# Designing a minibinder for an ArsR family regulator

The target is an ArsR family transcriptional regulator from an unclassified Boseongicola.

Target sequence: MSSIKQLQRADARLVILRVLSQDRGYSANHRILRISIDQLAAITLNDDQVKEHLSWLEDRGAVTTDSVPPFTLAKLTDYGLSLAEGHATLDGVSRPRPDQL

Starting binder sequence: MNERLIEIGKRILKVYGKKIYVEDDDDYLVVNVFIEVDGEDIVIHLAYDKKRDKPMAFVQGYALHPINLSEDEVKLGEKNAEEFVKMLIKKAMQ

This is the structural model for those sequences.
Amino acid sequence: MSSIKQLQRADARLVILRVLSQDRGYSANHRILRISIDQLAAITLNDDQVKEHLSWLEDRGAVTTDSVPPFTLAKLTDYGLSLAEGHATLDGVSRPRPDQL
Amino acid sequence: MNERLIEIGKRILKVYGKKIYVEDDDDYLVVNVFIEVDGEDIVIHLAYDKKRDKPMAFVQGYALHPINLSEDEVKLGEKNAEEFVKMLIKKAMQ
Repeated sequence: MSSIKQLQRADARLVILRVLSQDRGYSANHRILRISIDQLAAITLNDDQVKEHLSWLEDRGAVTTDSVPPFTLAKLTDYGLSLAEGHATLDGVSRPRPDQL
Repeated sequence: MNERLIEIGKRILKVYGKKIYVEDDDDYLVVNVFIEVDGEDIVIHLAYDKKRDKPMAFVQGYALHPINLSEDEVKLGEKNAEEFVKMLIKKAMQ
């Protein structure tokens, strides 16, 4: 996978964590996350690609997911919040810049 | 059911503004209505499970659980979008 594609994946994952961190319940469904990734990072993903990012983040403890069709729901963990705030780092997730916080 | 939920979404949009986005596939219809209520941005998802013939709603910005819609509740949405939205928000807070 090219370095540009790796950066795009890392940026999309940060958007997911940031959107979840700013929600009143620290949660969102995958359709809102897809729209947010497009709007905030100019990265167009389909639903399966967003779900793949959520699975990747869940495997690493940054989110939890639940299937409530037609949605996959994601909820931020304490570790995921630390990533969104820039207090922790994870290879495969972009770091937030100070102006994004 | 598809047309009924789309019409309800359009009525909600007319009252509260912003935008509507419809997603329709073999298994589900989802009508996504982006609105502002009392200074807060929320998204109402009106969803229809085509295989189970089950209409439901979700209110993003509140608790993330499905709200099953009875026929009387669908009819309320067809008659009075404002009361329908108030009902959904109240249920989402429970």

All structures and binding changes described here are computational predictions, not measurements.

## The target's proline loop and helix arginines

The first variant is Y28→R, on the binder's second strand, where the tyrosine lies against target P69 and P70. Predicted binding is much weaker than for the starting design, and the model cannot place the variant reliably. An aromatic ring offers prolines a flat surface to rest on, which a flexible, charged side chain probably cannot supply.

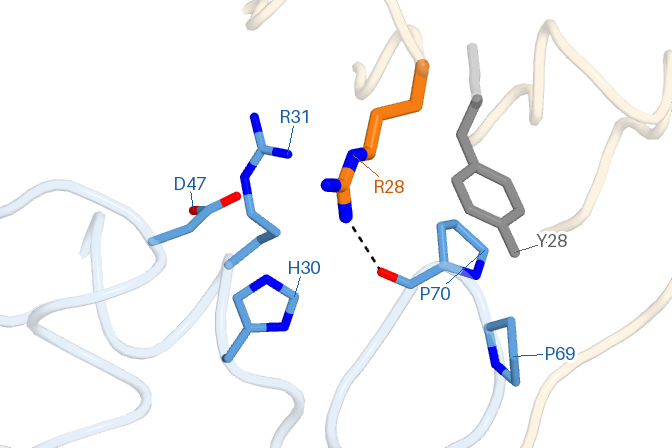
Y28→R near target R31, P69 and P70, with the old side chain in gray, the new one in orange and target residues in blue. Only one of the repeated predictions is pictured each time, with dashes for its possible hydrogen bonds; the discussion ignores those that don't recur across predictions.

On the binder's first strand, E23 forms salt bridges with target R31 and R34, although it also lies near the like-charged target D47. With E23→R, predicted affinity decreases sharply, and no dependable complex emerges. The likely cause is charge reversal, which turns attraction to the target arginines into repulsion.

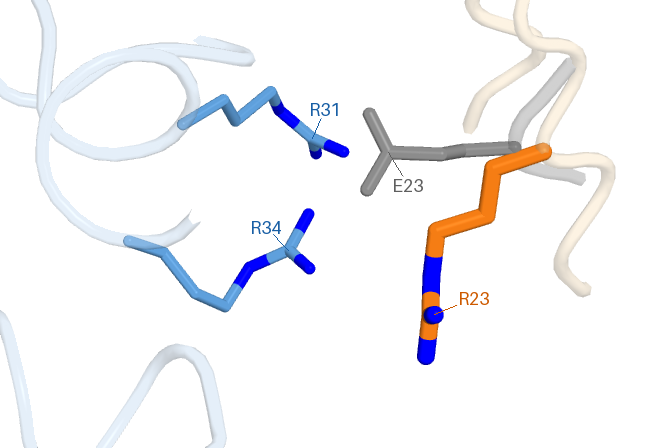
E23→R beside target R31 and R34, with the variant laid onto the earlier design's pose.

P66→W alters a binder loop residue that rests on target V68. This variant has far weaker predicted binding and an uncertain placement. Tryptophan may simply be too bulky for this spot.

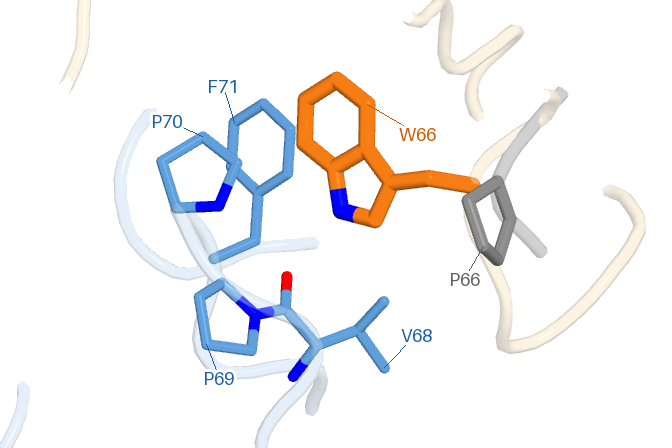
P66→W beside target V68, P69, P70 and F71, with the variant laid onto the earlier design's pose.

Next is A47→F, on the binder's third strand, where the alanine's methyl group meets target P70. Predicted affinity decreases, and the binding arrangement is left in doubt. A small residue plausibly lets the target loop approach the sheet, while a phenyl ring would hold it away.

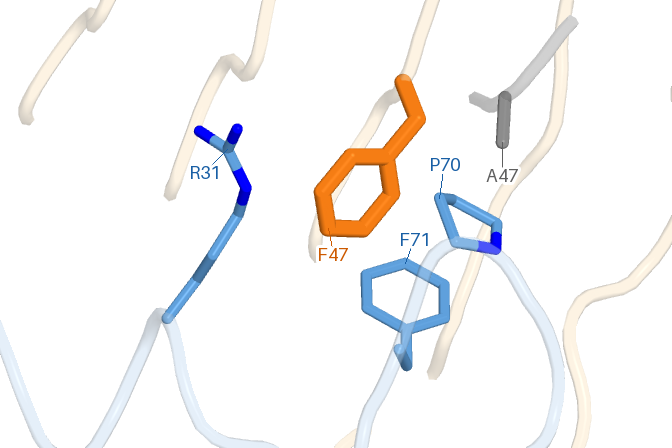
A47→F near target R31, P70 and F71.

## Polar, charged and aromatic contacts

Y62→F removes the hydroxyl from a binder loop tyrosine that only grazes target R24. Binding is predicted to be weaker, with no trustworthy pose. So faint a contact does not explain the loss.

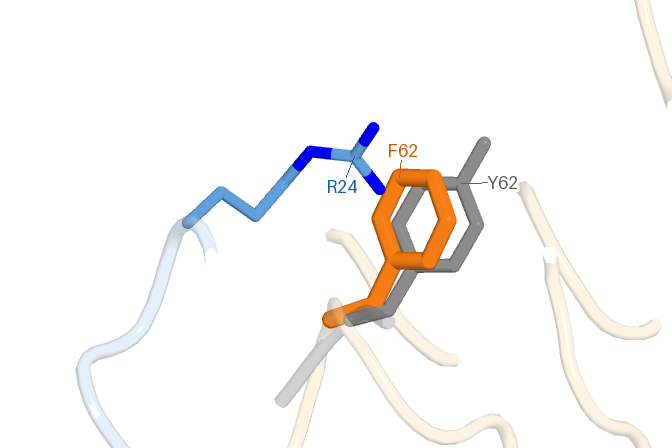
Y62→F near target R24.

Q60→N shortens a side chain on the binder's fourth strand. The glutamine hydrogen-bonds to target D23 and to the backbone of target S27 and N29, and it lies against target A28. The edit lowers predicted affinity, and the model fails to settle on a complex. Asparagine keeps the amide but probably cannot reach the same partners, since hydrogen bonds depend closely on distance and angle.

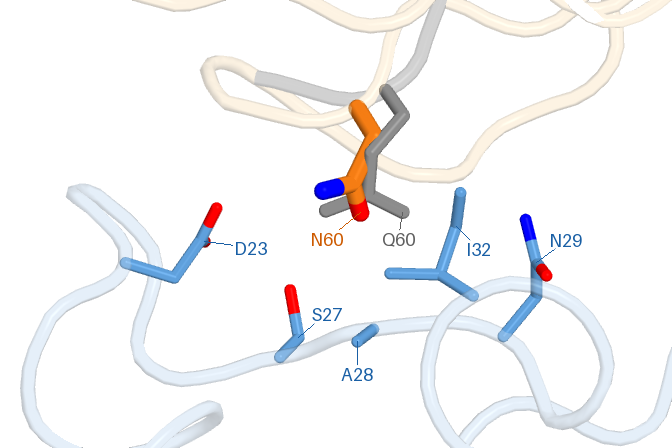
Q60→N among target D23, S27, A28, N29 and I32.

E23→K returns to the binder glutamate that pairs with target R31 and R34. Predicted binding is much weaker, and the pose is again unreliable. Lysine and arginine differ in shape but fare alike, which points to their shared positive charge. Any attraction to target D47 seems too little to compensate.

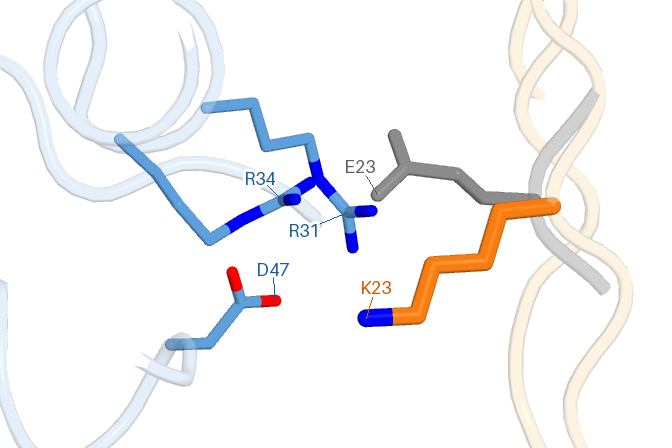
E23→K near target R31, R34 and D47, with the variant laid onto the earlier design's pose.

Binder F58, on the fourth strand, sits against target V68 and F71. F58→K brings a large decrease in predicted affinity and no credible docking arrangement. The edit removes an aromatic surface and puts a charge among nonpolar groups, where shedding its water would likely be costly.

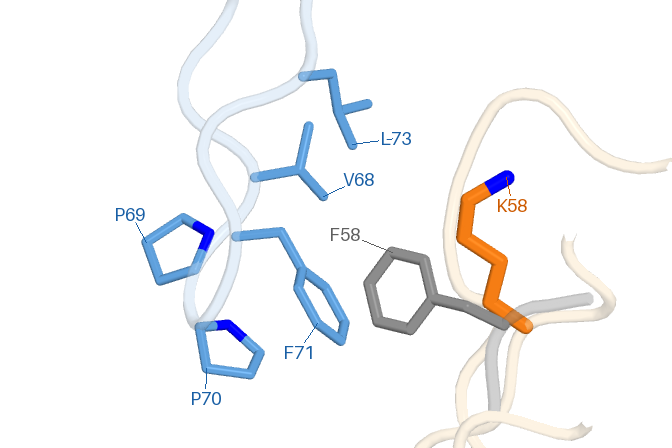
F58→K near target V68, F71 and L73, with the variant laid onto the earlier design's pose.

## The binder's loop and the sheet beside it

L64→Q changes a binder loop leucine that leans on target S27 and L73. Predicted binding is stronger, so this variant replaces the starting design as the running best. The glutamine only brushes target S27, L73 and K75, but binder Q60 gains a hydrogen bond to target N29, and binder P66 now meets target F71. A polar residue may suit this partly polar edge and let its neighbours settle more favorably.

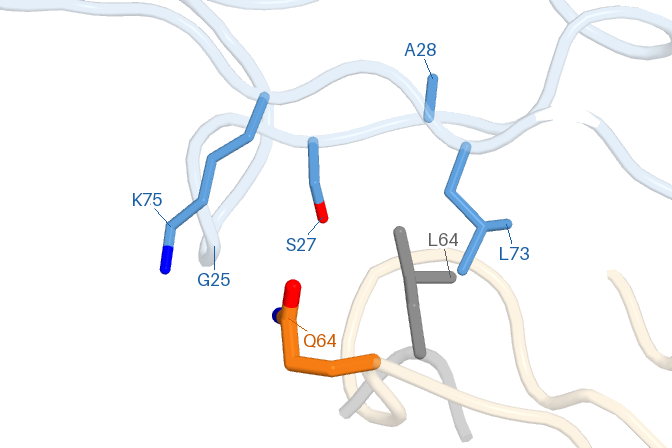
L64→Q near target S27, L73 and K75.

With Q64 in place, the next edit is H45→Q on the binder's third strand. The histidine hydrogen-bonds to target N29 and nestles against target I32 and F71. Predicted affinity increases greatly, and the running best now carries L64→Q + H45→Q.

The glutamine keeps the same partners, so its flexible amide may just fit them better than a rigid ring does. Contacts also shift elsewhere. Binder Y21 meets target Q39, binder E23 lies against target R31, and binder D25 comes near the like-charged target D47. Binder Y28 leaves target P69, binder F58 leaves target L73, and binder Q60 loses its bond to the backbone of target N29. The gain may therefore reflect a small reseating of the whole binder.

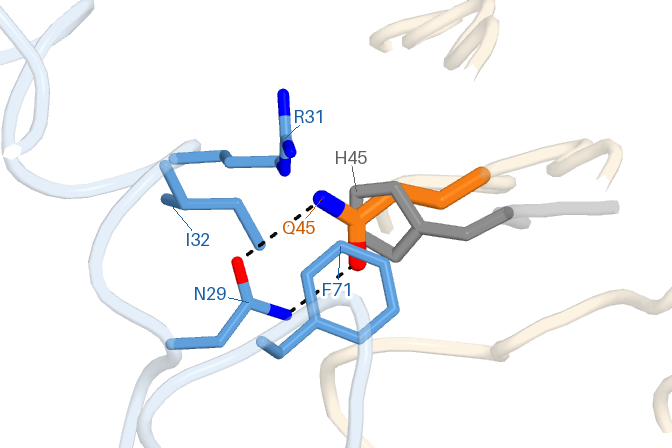
H45→Q among target N29, R31, I32 and F71.

A63→G removes the methyl group from a binder loop residue with no lasting target contact. Against the running best, predicted binding is weaker. Glycine makes no lasting contact either. Binder F58 gains target P70, while binder V30 loses target R31 and binder P66 loses target V68. The effect is presumably indirect, perhaps through a floppier loop.

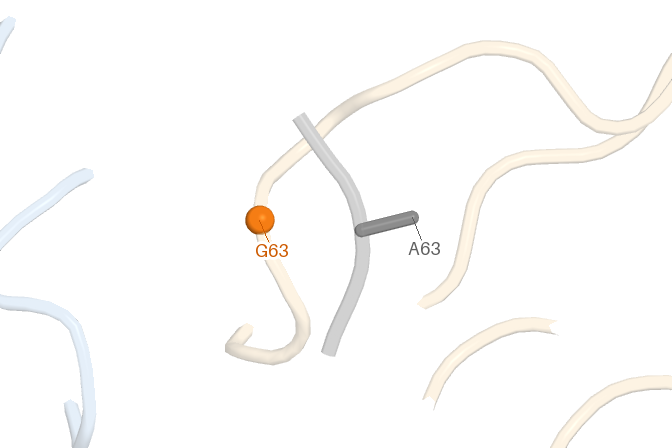
A63→G, with no target residue close enough to be drawn.

Y28→R is now tried on the running best, in which the binder tyrosine rests on target P70. The result is a steep decrease in predicted affinity. This time the model does place the binder, with the new arginine off the proline and near target R31. Binder Q64 also loses a hydrogen bond that it makes to target S27 in the running best. Lost ring packing and repulsion between positive charges could account for the result in both backgrounds.

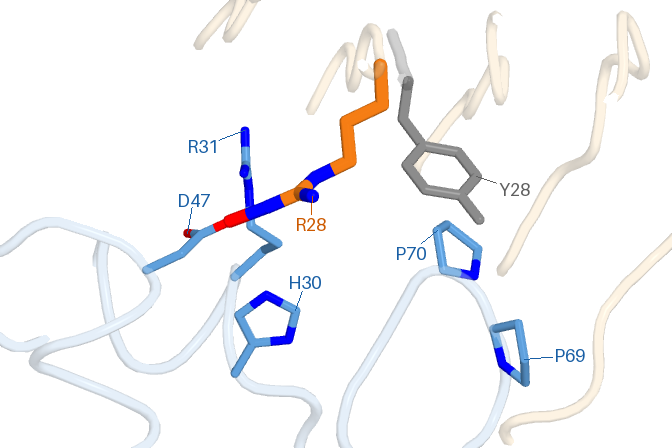
Y28→R on the running best, near target R31, P69 and P70.

P66→I revisits the binder loop proline that touches target V68. Predicted affinity increases, and the edit joins Q45 and Q64 in the running best. Isoleucine lies against both V68 and F71 of the target. Taken with the earlier tryptophan variant, this suggests room for a medium-sized, branched side chain but not for a large fused ring.

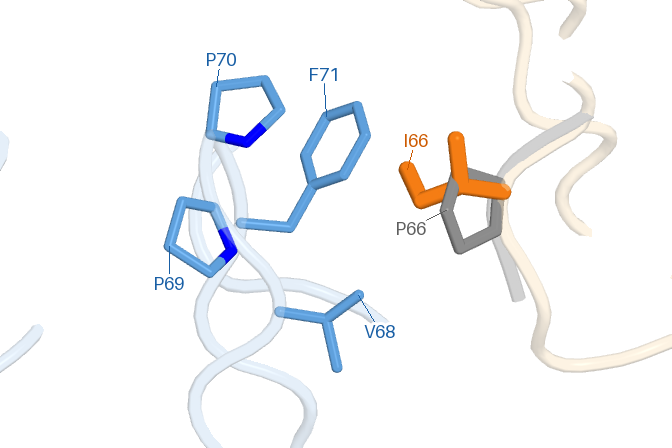
P66→I beside target V68, P69, P70 and F71.

A63→G is repeated with I66 present, and the binder alanine still has no persistent target partner. Binding is predicted to weaken. The backbones of binder G63 and G61 now hydrogen-bond to target D23, and binder Y28 and A47 pick up target P69 and F71, respectively. However, binder Q64 loses its bond to target S27, and binder N32 leaves target I35. New hydrogen bonds do not guarantee a better design, and here as before, extra loop flexibility may be the cost.

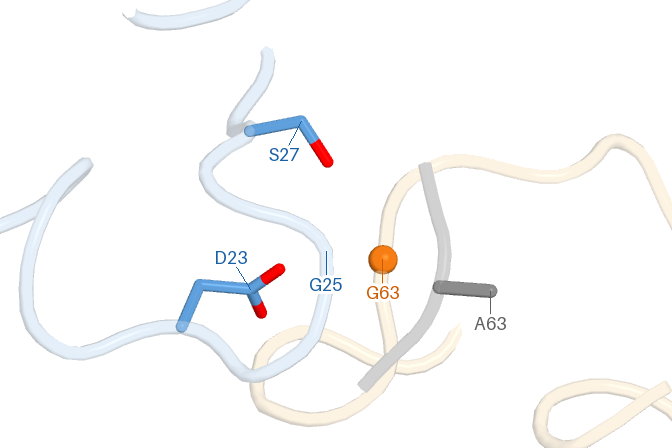
A63→G near target D23, G25 and S27, with the old binder laid onto the new pose.

## Around the target's isoleucines and S27

Q45→N shortens the binder glutamine that hydrogen-bonds to target N29 and touches target I32 and F71. Predicted binding is far weaker. Asparagine retains the N29 bond and the F71 contact but no longer reaches I32, which binder N32 and F34 now touch instead. Binder V30 loses target P70, and binder G61 loses a backbone hydrogen bond to target R24. The shorter side chain seems unable to serve all its partners without disturbing the surrounding fit.

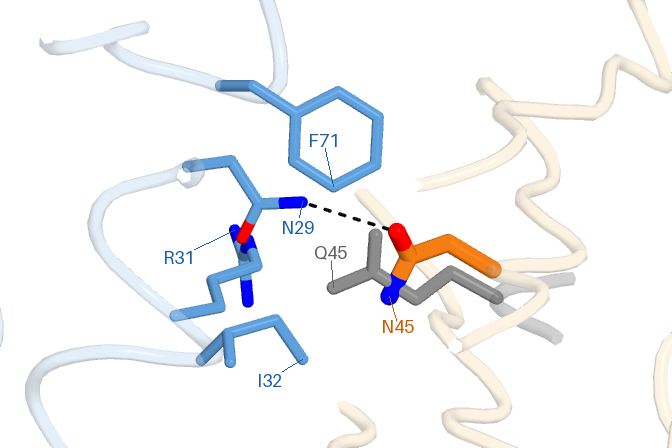
Q45→N among target N29, R31, I32 and F71.

F34→Y adds a hydroxyl to a ring on the binder's second strand that lies against target I35. Predicted affinity decreases. The tyrosine keeps that contact, and binder Y21 even gains a hydrogen bond to target Q39, so the contacts offer no clear explanation. One possibility is that the hydroxyl is poorly accommodated beside a nonpolar surface.

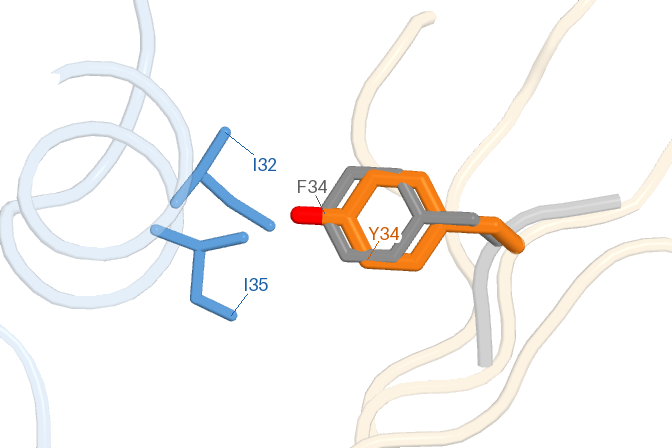
F34→Y near target I32 and I35.

Q64→E puts a negative charge on the binder loop residue that hydrogen-bonds to target S27. Predicted binding is essentially unchanged, and the running best keeps its glutamine. The glutamate trades the S27 bond for a salt bridge with target K75. These polar interactions appear to be of similar worth.

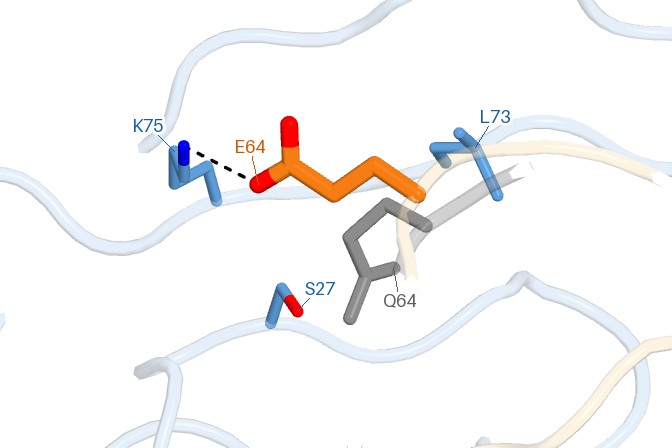
Q64→E near target S27, L73 and K75.

Q45→R places a long, positive side chain where the binder glutamine meets target N29, I32 and F71. Predicted affinity falls by a wide margin, and the model finds no convincing pose. Arginine is probably too large for the site and would bring its charge close to nonpolar groups and target R31. Of the residues tried here, glutamine seems best to combine reach, flexibility and neutrality.

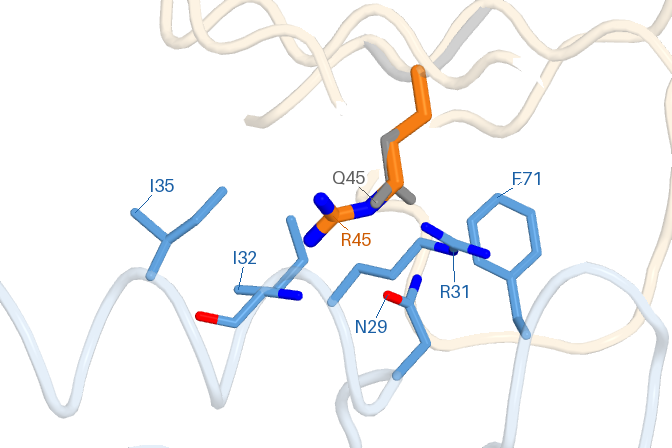
Q45→R near target N29, R31, I32, I35 and F71, with the variant laid onto the earlier design's pose.

## What the target wants from a binder

The best design overall carries H45→Q + L64→Q + P66→I. Its predicted binding is much stronger than that of the starting design, and its interface is modelled with confidence.

Final binder sequence: MNERLIEIGKRILKVYGKKIYVEDDDDYLVVNVFIEVDGEDIVIQLAYDKKRDKPMAFVQGYAQHIINLSEDEVKLGEKNAEEFVKMLIKKAMQ

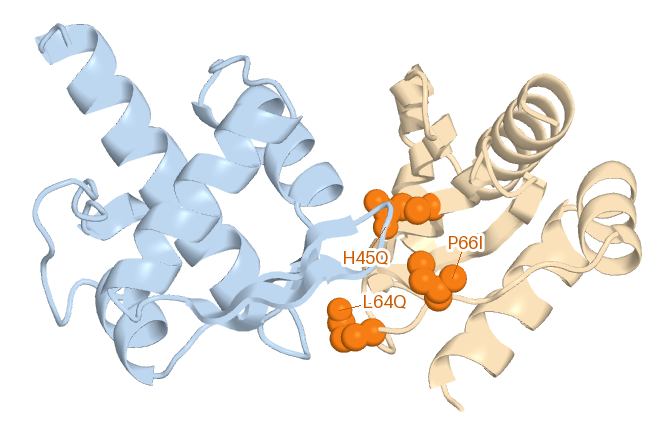
The whole final complex, with the target in pale blue, the binder in pale orange and the side chains that differ from the start as orange spheres.

The predictions favor a nonpolar cover for target V68, P70, F71 and L73. On the binder, that means aromatic rings at 28 and 58, a small residue at 47 and a medium-sized, branched one at 66. Against target I35, they prefer phenylalanine to tyrosine at binder position 34.

For the polar contacts, they favor glutamine at binder position 45, spanning target N29, I32 and F71, and at 60, reaching target D23 and the S27 backbone. Binder position 23 calls for a negative charge facing target R31 and R34. At the interface edge, glutamine and glutamate serve about equally at binder position 64, while tyrosine at 62 and alanine at 63 are worth keeping despite little direct contact.

The binder edits that the predictions disfavor are positive charges at 23, 28, 45 and 58, bulky rings at 47 and 66, shortened amides at 45 and 60, phenylalanine at 62 and glycine at 63.